A methionine on a short helix, next to a loop and an extended strand, marks the site considered here on an SCP2 domain-containing protein from Chloroflexota. The binder is a nanobody, numbered sequentially rather than by an antibody scheme. All structures and outcomes are computed, and no affinity has been measured.

The target sequence is: MPTFETAEDMQDVLRAMAELIQADAALLQASKGKNLTISYEFPDLDVFFYTNFLDGSVEAGLDEWEDADIQLTMDSDIFDGMFTGRVNAAKAAMKGELAFSGNVASAMRLQGLMDDFKRLYLQAKG

The starting nanobody is: DVQLQASGGGSVQAGGSLRLSCVASQNIDDKWPVGWYRQVPGSQRERVALILGGKTYYAGSVEGRFTISRDNAKNSIYLQMNNLKPEDSAVYYCRATYLYEYWGQGTQVTVSS

Here is the predicted structure of the unmutated complex.
């Protein structure tokens, strides 16, 4: 069984996650002095997601975000695995399950945020 | 550094077929997500087909008509385009990613009605 049966199922979770991300005190603190834009595409469901850190503000949503510093493409099941801790991101990339566009410095900044993202994703799932 | 060389474009009448090829300068294997994208002047580049994690994905406008494939022994990526329509006219770009993304230079496809 796939983690998400429909695009709407995934979008409901991502909307909740976006609200939590934008209100999270730890992420707001981490956004200070950072300019990092991250976009996600889930081609199995045609769903989009973004999280942007813009020096003291954090914005997230379901729109397609053009020209992000990091652009990620993966199956929705891979995203769920990464953000629940079931799937290691580096191993997924090495297996070709994750398409990454960005530079090493941006990737390391994203890795530094992953614990907060995982925490908030689990909250969004309920 | 990987270089991608795209070829196989051309002019065909509606209903015709073309096969695009993209050759990489180094070994690319199943661990490299690969895809074909297209762009008409004044528009954003659109994903047409993708191999990711052993699965294939197609834009709805081309599903059933286009087939992406790869031949790792030849470091090549292909797009078989059947039943071509005028709206398929675009520059087609191949893409391969691992730690970095690499793009081909593009090959023009023109479909006349």
């Amino acid at each position: 069984m796939p983690t998400f049966e429909t695009a709407e199922d995934m979008q409901d979770v991502l909307r909740a996650m976006a609200e939590l991300i934008q209100a999270d005190a730890a992420l707001l603190q981490a956004s200070k002095g950072k300019n990092l834009t991250i976009s996600y595409e889930f081609p199995d469901l045609d769903v989009f997601f973004y999280t942007n850190f813009l020096d003291g503000s954090v914005e997230a949503g379901l729109d397609e975000w053009e020209d992000a510093d990091i652009q990620l493409t993966m199956d929705s099941d891979i995203f769920d695995g990464m953000f629940t801790g079931r799937v290691n991101a580096a191993k997924a990339a090495m297996k070709g399950e994750l398409a990454f566009s960005g530079n090493v410095a941006s990737a390391m900044r994203l890795q530094g945020l992953m614990d907060d993202f995982k925490r908030l994703y689990l909250q969004a799932k309920g | 550094d990987v270089q991608l060389q795209a070829s196989g474009g051309g002019s065909v009448q509606a209903g015709g077929s073309l096969r695009l090829s993209c050759v990489a300068s180094q070994n690319i294997d199943d661990k490299w997500p690969v895809g074909w994208y297209r762009q008409v002047p004044g528009s954003q580049r659109e994903r047409v087909a993708l191999i990711l994690g052993g699965k294939t994905y197609y834009a709805g406008s081309v599903e059933g008509r286009f087939t992406i494939s790869r031949d790792n022994a030849k470091n090549s990526i292909y797009l078989q385009m059947n039943n071509l329509k005028p709206e398929d006219s675009a520059v087609y770009y191949c893409r391969a990613t691992y730690l970095y993304e690499y793009w081909g230079q593009g090959t023009q496809v023109t479909v006349s009605s």

In the starting model, the binder's CDR1 rests against that methionine, target M94, and the residues following it. CDR2 spans target P43, T73, D75 and G96, CDR3 reaches target M94 and S101, and framework R47 forms a salt bridge with target E41.

## Candidate 1

P33Y, K55E and Y98M together are expected to weaken binding greatly. The starting P33 lies against target G96 and A99, K55 pairs with target D75, and Y98 contacts target M94. The variant cannot be placed reliably, though putting glutamate beside an aspartate plausibly turns attraction into repulsion.

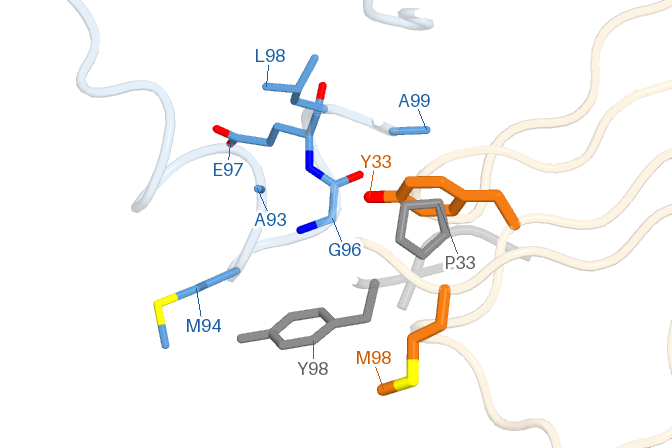
P33Y and Y98M near target M94, G96 and A99, with old side chains gray, new ones orange and target residues blue. In every panel, a dashed line is a polar contact in that particular model; the description keeps to bonds found in a majority of the models.

## Candidate 2

With P33L and L99G, the complex is predicted to bind more tightly than the starting one. In CDR1, L33 lies against target T73 and A99. In CDR3, L99 only grazed the target, whereas G99 forms backbone hydrogen bonds with target F100 and G102, perhaps because removing the side chain lets the backbones approach.

The pose shifts: R47 gains a salt bridge to target D46 and E101 a hydrogen bond to target Q71, while K31 leaves target K95 and Q44 leaves target E66. Both mutations are carried forward.

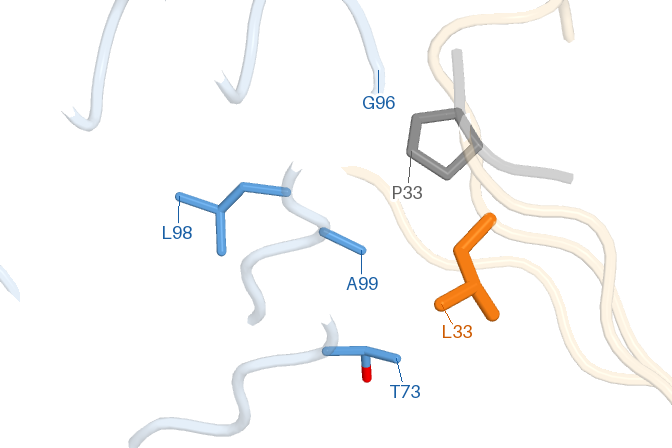
P33L near target T73, G96 and A99.

## Candidate 3

With Y98Q and Y100F, the modelled interaction is essentially unaffected. These CDR3 side chains only skim the target around F100 and S101, before and after, so probably little depends on them. Neither mutation is kept.

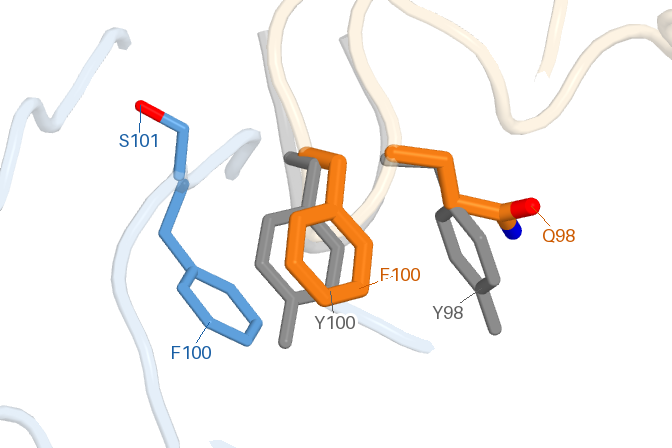
Y98Q and Y100F beside target F100 and S101.

## Candidate 4

One would expect the L50F, Y57I and E101S variant to bind much more weakly than the best design so far. L50 and Y57 both cover target P43, Y57 also hydrogen-bonds to target D75, and E101 bonds to target Q71 and S101. No dependable pose emerges, but isoleucine cannot replace the tyrosine's hydroxyl.

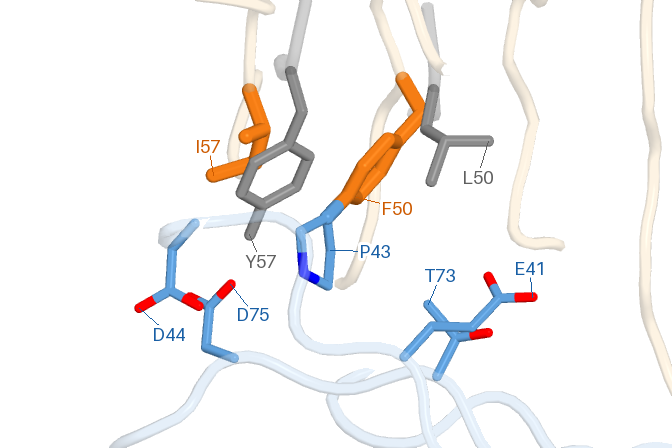
L50F and Y57I near target P43, D44 and D75.

## Candidate 5

The pair L33A and R95Y is predicted to be strongly detrimental. Alanine offers less surface than L33 presents to target T73 and A99, and tyrosine lacks the charge with which R95, in CDR3, pairs with target E41. Either loss could explain why no reliable complex is found.

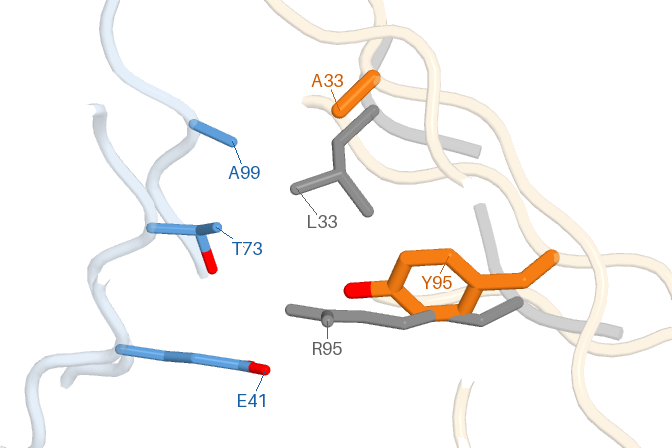
L33A and R95Y near target E41, T73 and A99.

## Candidate 6

T97Y with G99L is expected to weaken binding considerably. Position 97 moves from target S101 to A99 and F100, hydrogen-bonding to the latter's backbone. However, the restored L99 merely brushes target M94, the backbone bonds to target F100 and G102 disappear, and E101 loses target Q71. The new contacts apparently do not compensate.

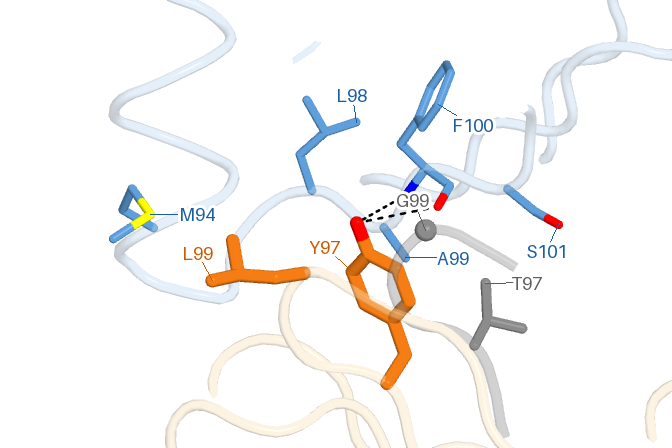
T97Y and G99L near target M94, A99, F100 and S101.

## Candidate 7

With Y57K, Y98F and Y100Q, the complex is predicted to bind far less tightly, and its geometry is uncertain. Positions 98 and 100 contribute little contact, so suspicion falls on Y57. Lysine might suit the charge of target D44 and D75, but it lacks the ring that covers target P43.

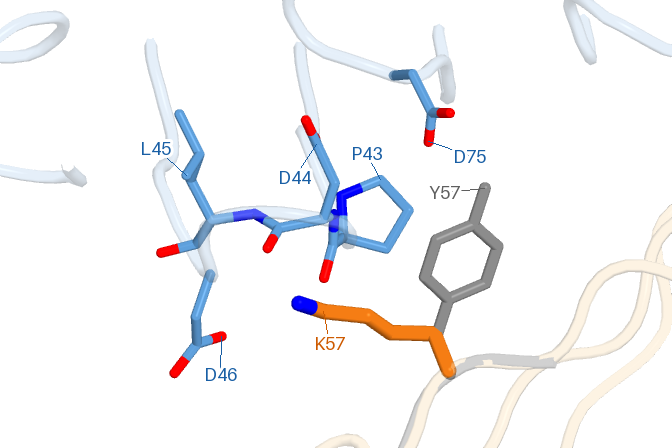
Y57K, laid onto the earlier design's pose, near target P43, D44 and D75.

## Candidate 8

With L50D, L52F and Y57I, the modelled interaction suffers badly, and no credible pose results. These CDR2 mutations put a charge where leucine met target P43, enlarge the side chain against target T73, and remove the hydroxyl bonded to target D75. Their effects cannot be separated.

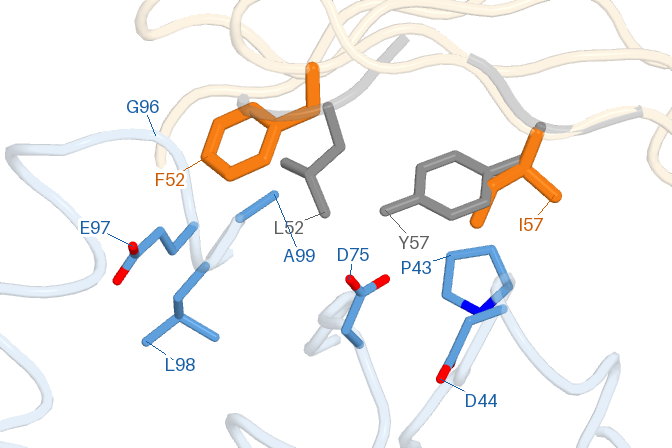
L52F and Y57I, laid onto the earlier design's pose, near target P43, D75 and E97.

## Candidate 9

One would expect the L33V, T97Y and E101T variant to bind much more weakly. Valine shortens the reach toward target T73 and A99, tyrosine adds bulk beside target S101, and threonine may be too short for target Q71. Without a trustworthy pose, the cause remains open.

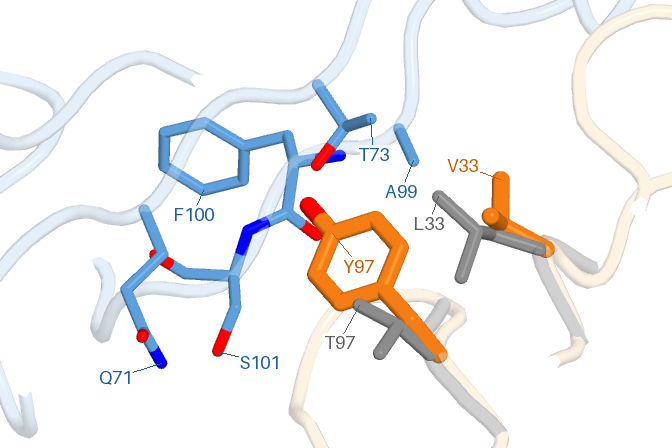
L33V and T97Y, laid onto the earlier design's pose, near target T73, A99 and S101.

## Candidate 10

The pair L52I and E101D is predicted to be detrimental. Isoleucine preserves the contact with target T73, but the shorter aspartate loses the hydrogen bonds E101 made to target Q71 and S101. Position 101 is therefore the likelier cause.

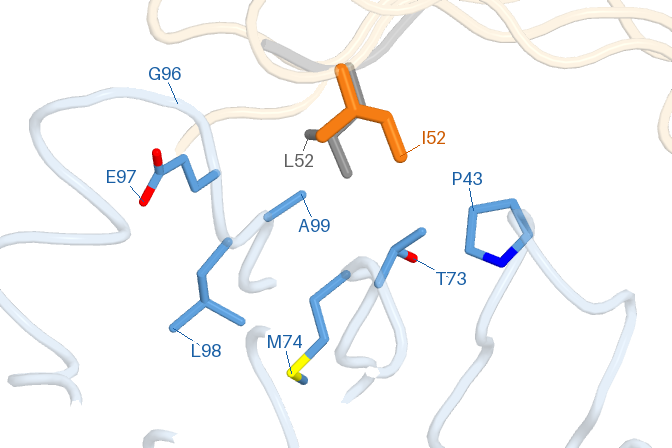
L52I near target T73, M74 and E97.

## Candidate 11

Y57W with G99K is expected to weaken binding sharply, and the binder finds no settled placement. Tryptophan keeps a ring but lacks the hydroxyl that bonds to target D75, while lysine may obstruct the close backbone approach to target F100 and G102.

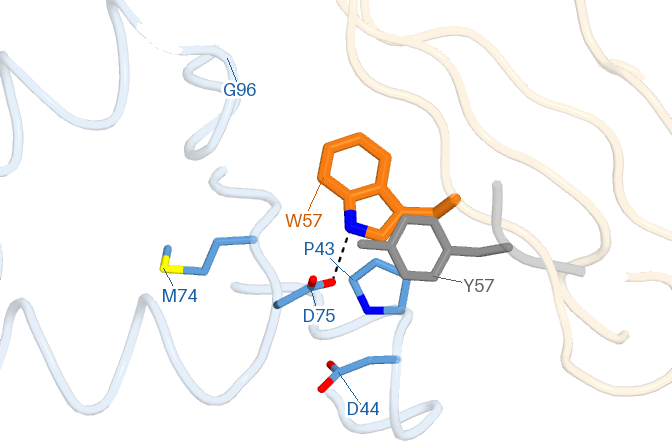
Y57W near target P43, D44 and D75.

## Candidate 12

With G53S and G99Y, the complex is predicted to bind far less tightly. Both glycines make backbone hydrogen bonds, G53 with target G96 and G99 with target F100 and G102. Added side chains may crowd these contacts, although the pose is too uncertain to show it.

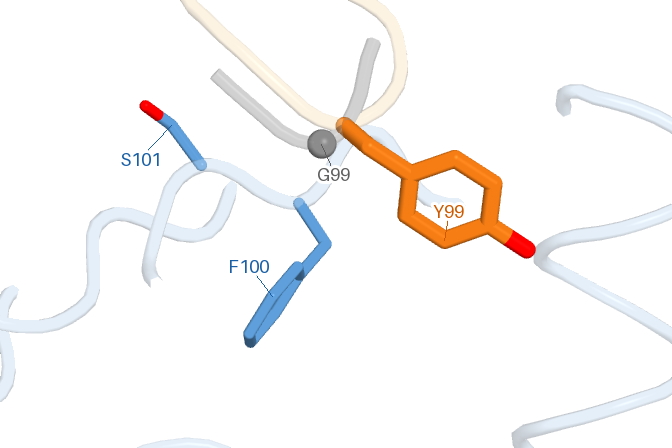
G99Y beside target F100 and S101.

## Candidate 13

With K31W, L52T and R95Y, the modelled interaction suffers greatly. K31 had grazed target M94, L52 touched target T73, and R95 paired with target E41. The binder now adopts a different pose, with W31 against target W65, E66 and D67, T52 against target W65, and Y95 bonded to target N35. These contacts seem a poor substitute for the original site.

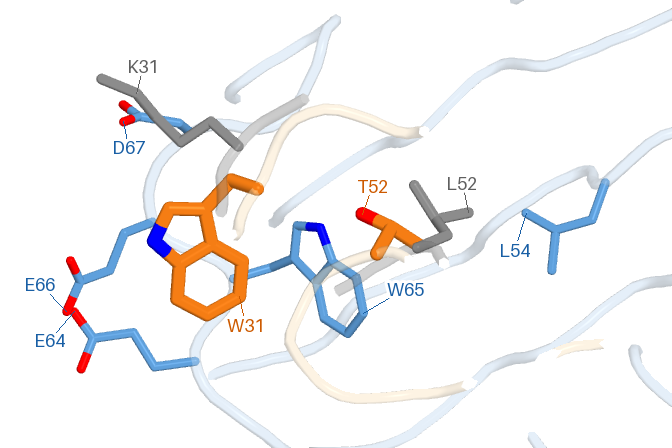
K31W and L52T, with the old binder laid onto the new pose, near target W65, E66 and D67.

## Candidate 14

One would expect the Y98L and E101T variant to bind more tightly than the best design so far. Position 98 still only skims target F100. T101 gives up target Q71 but keeps the backbone bond to target S101 and adds a side-chain hydrogen bond there, which a short hydroxyl-bearing residue suits. This suggests that E101T alone does not explain candidate 9. Both mutations are carried forward.

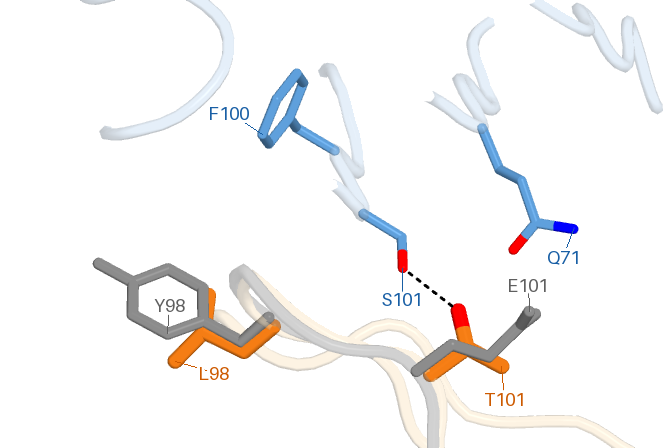
Y98L and E101T near target Q71, F100 and S101.

## Candidate 15

The pair G53L and Y100Q is predicted to be strongly detrimental. L53 presses against target G96 and E97 but loses glycine's backbone bond to G96. T97 gains contact with target S101, and position 100 remains peripheral, so the lost bond is the likelier explanation.

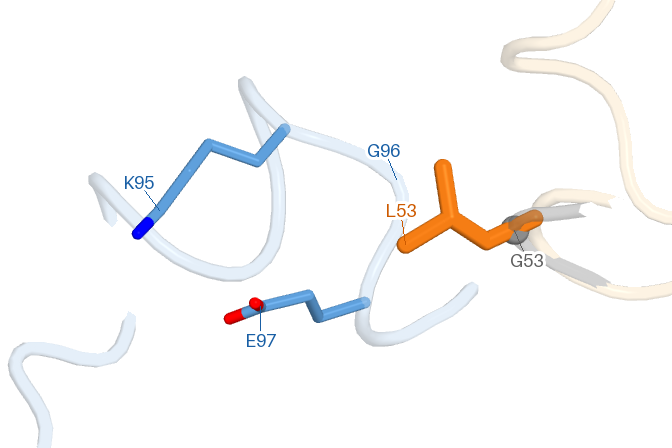
G53L beside target K95, G96 and E97.

## Candidate 16

K31Q, L98H and Y100Q together are expected to improve binding. Where K31 only grazed target M94, Q31 lies against it and hydrogen-bonds to its backbone, a natural role for an amide. Positions 98 and 100 stay marginal, so Q31 is the probable, though not isolated, contributor. Elsewhere, L52 gains target M74 and Y37 loses a hydrogen bond to target E41. All three mutations are carried forward.

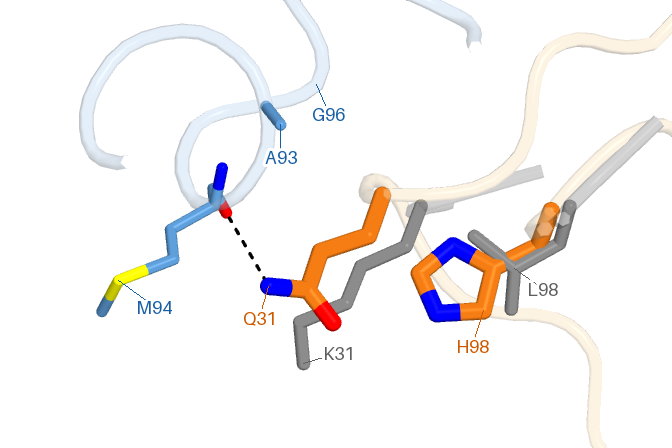
K31Q and L98H, with target A93, M94 and G96.

## Candidate 17

With G53S and T101E, the complex is predicted to bind less tightly. S53 touches target E97 but loses the backbone bond to target G96, and L52 loses its own contact with target E97. E101 trades target S101 for Q71. Either mutation could contribute, although even a small side chain seems to disturb position 53.

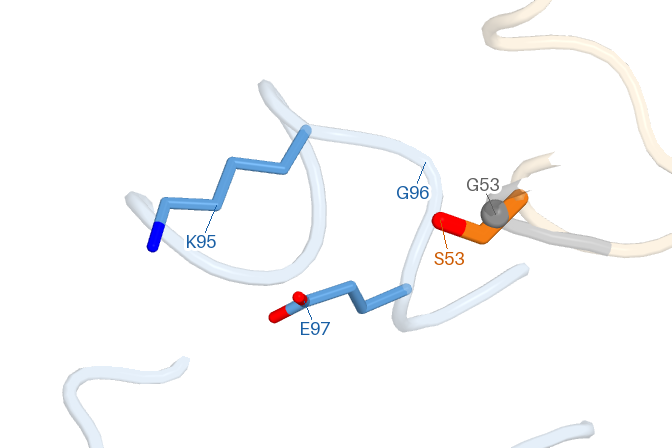
G53S beside target K95, G96 and E97.

## Candidate 18

With L52F and Y57M, the modelled interaction suffers severely, leaving no reliable pose. Phenylalanine may be too bulky where L52 meets target T73, M74 and E97, and methionine supplies neither the ring against target P43 nor the hydroxyl for target D75.

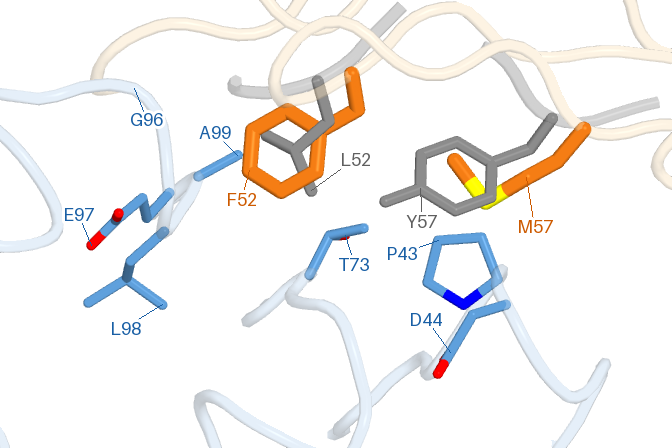
L52F and Y57M near target P43, D44, T73 and E97.

## The final design and its site

Candidate 16 is the best design overall, with a confidently modelled interface and much stronger predicted binding than the start. It carries K31Q, P33L, Y98H, L99G, Y100Q and E101T.

Its sequence is: DVQLQASGGGSVQAGGSLRLSCVASQNIDDQWLVGWYRQVPGSQRERVALILGGKTYYAGSVEGRFTISRDNAKNSIYLQMNNLKPEDSAVYYCRATHGQTYWGQGTQVTVSS

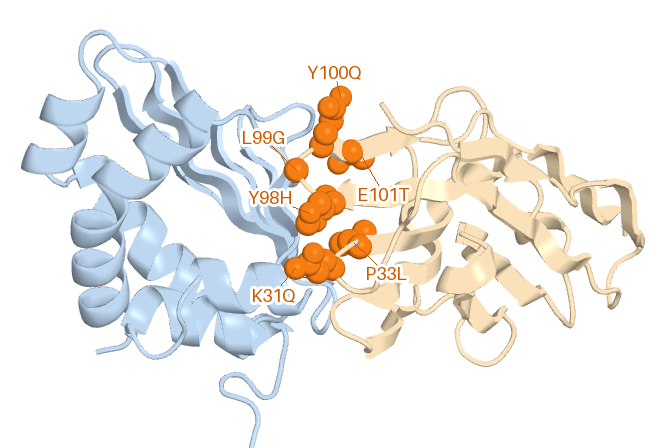
The final complex, with the target pale blue, the binder pale orange and side chains that differ from the start as orange spheres.

Because mutations always came in groups, preferences at single positions are inferences. The predictions favor glycine at binder positions 53 and 99, allowing backbone hydrogen bonds to target G96, F100 and G102. They favor leucines at 33, 50 and 52, covering target A99, P43 and T73, and tyrosine at 57, combining a ring against target P43 with a hydroxyl for target D75. Positive charges at 47, 55 and probably 95 complement target E41, D46 and D75. Glutamine at 31 and threonine at 101 offer neutral hydrogen-bonding groups to target M94 and S101.

Binder positions 98 and 100 appear tolerant. The changes to avoid, as far as the predictions show, are adding side chains at either glycine, replacing Y57, resizing the interface leucines, placing tyrosine at 97, and removing positive charge opposite the target's acidic residues.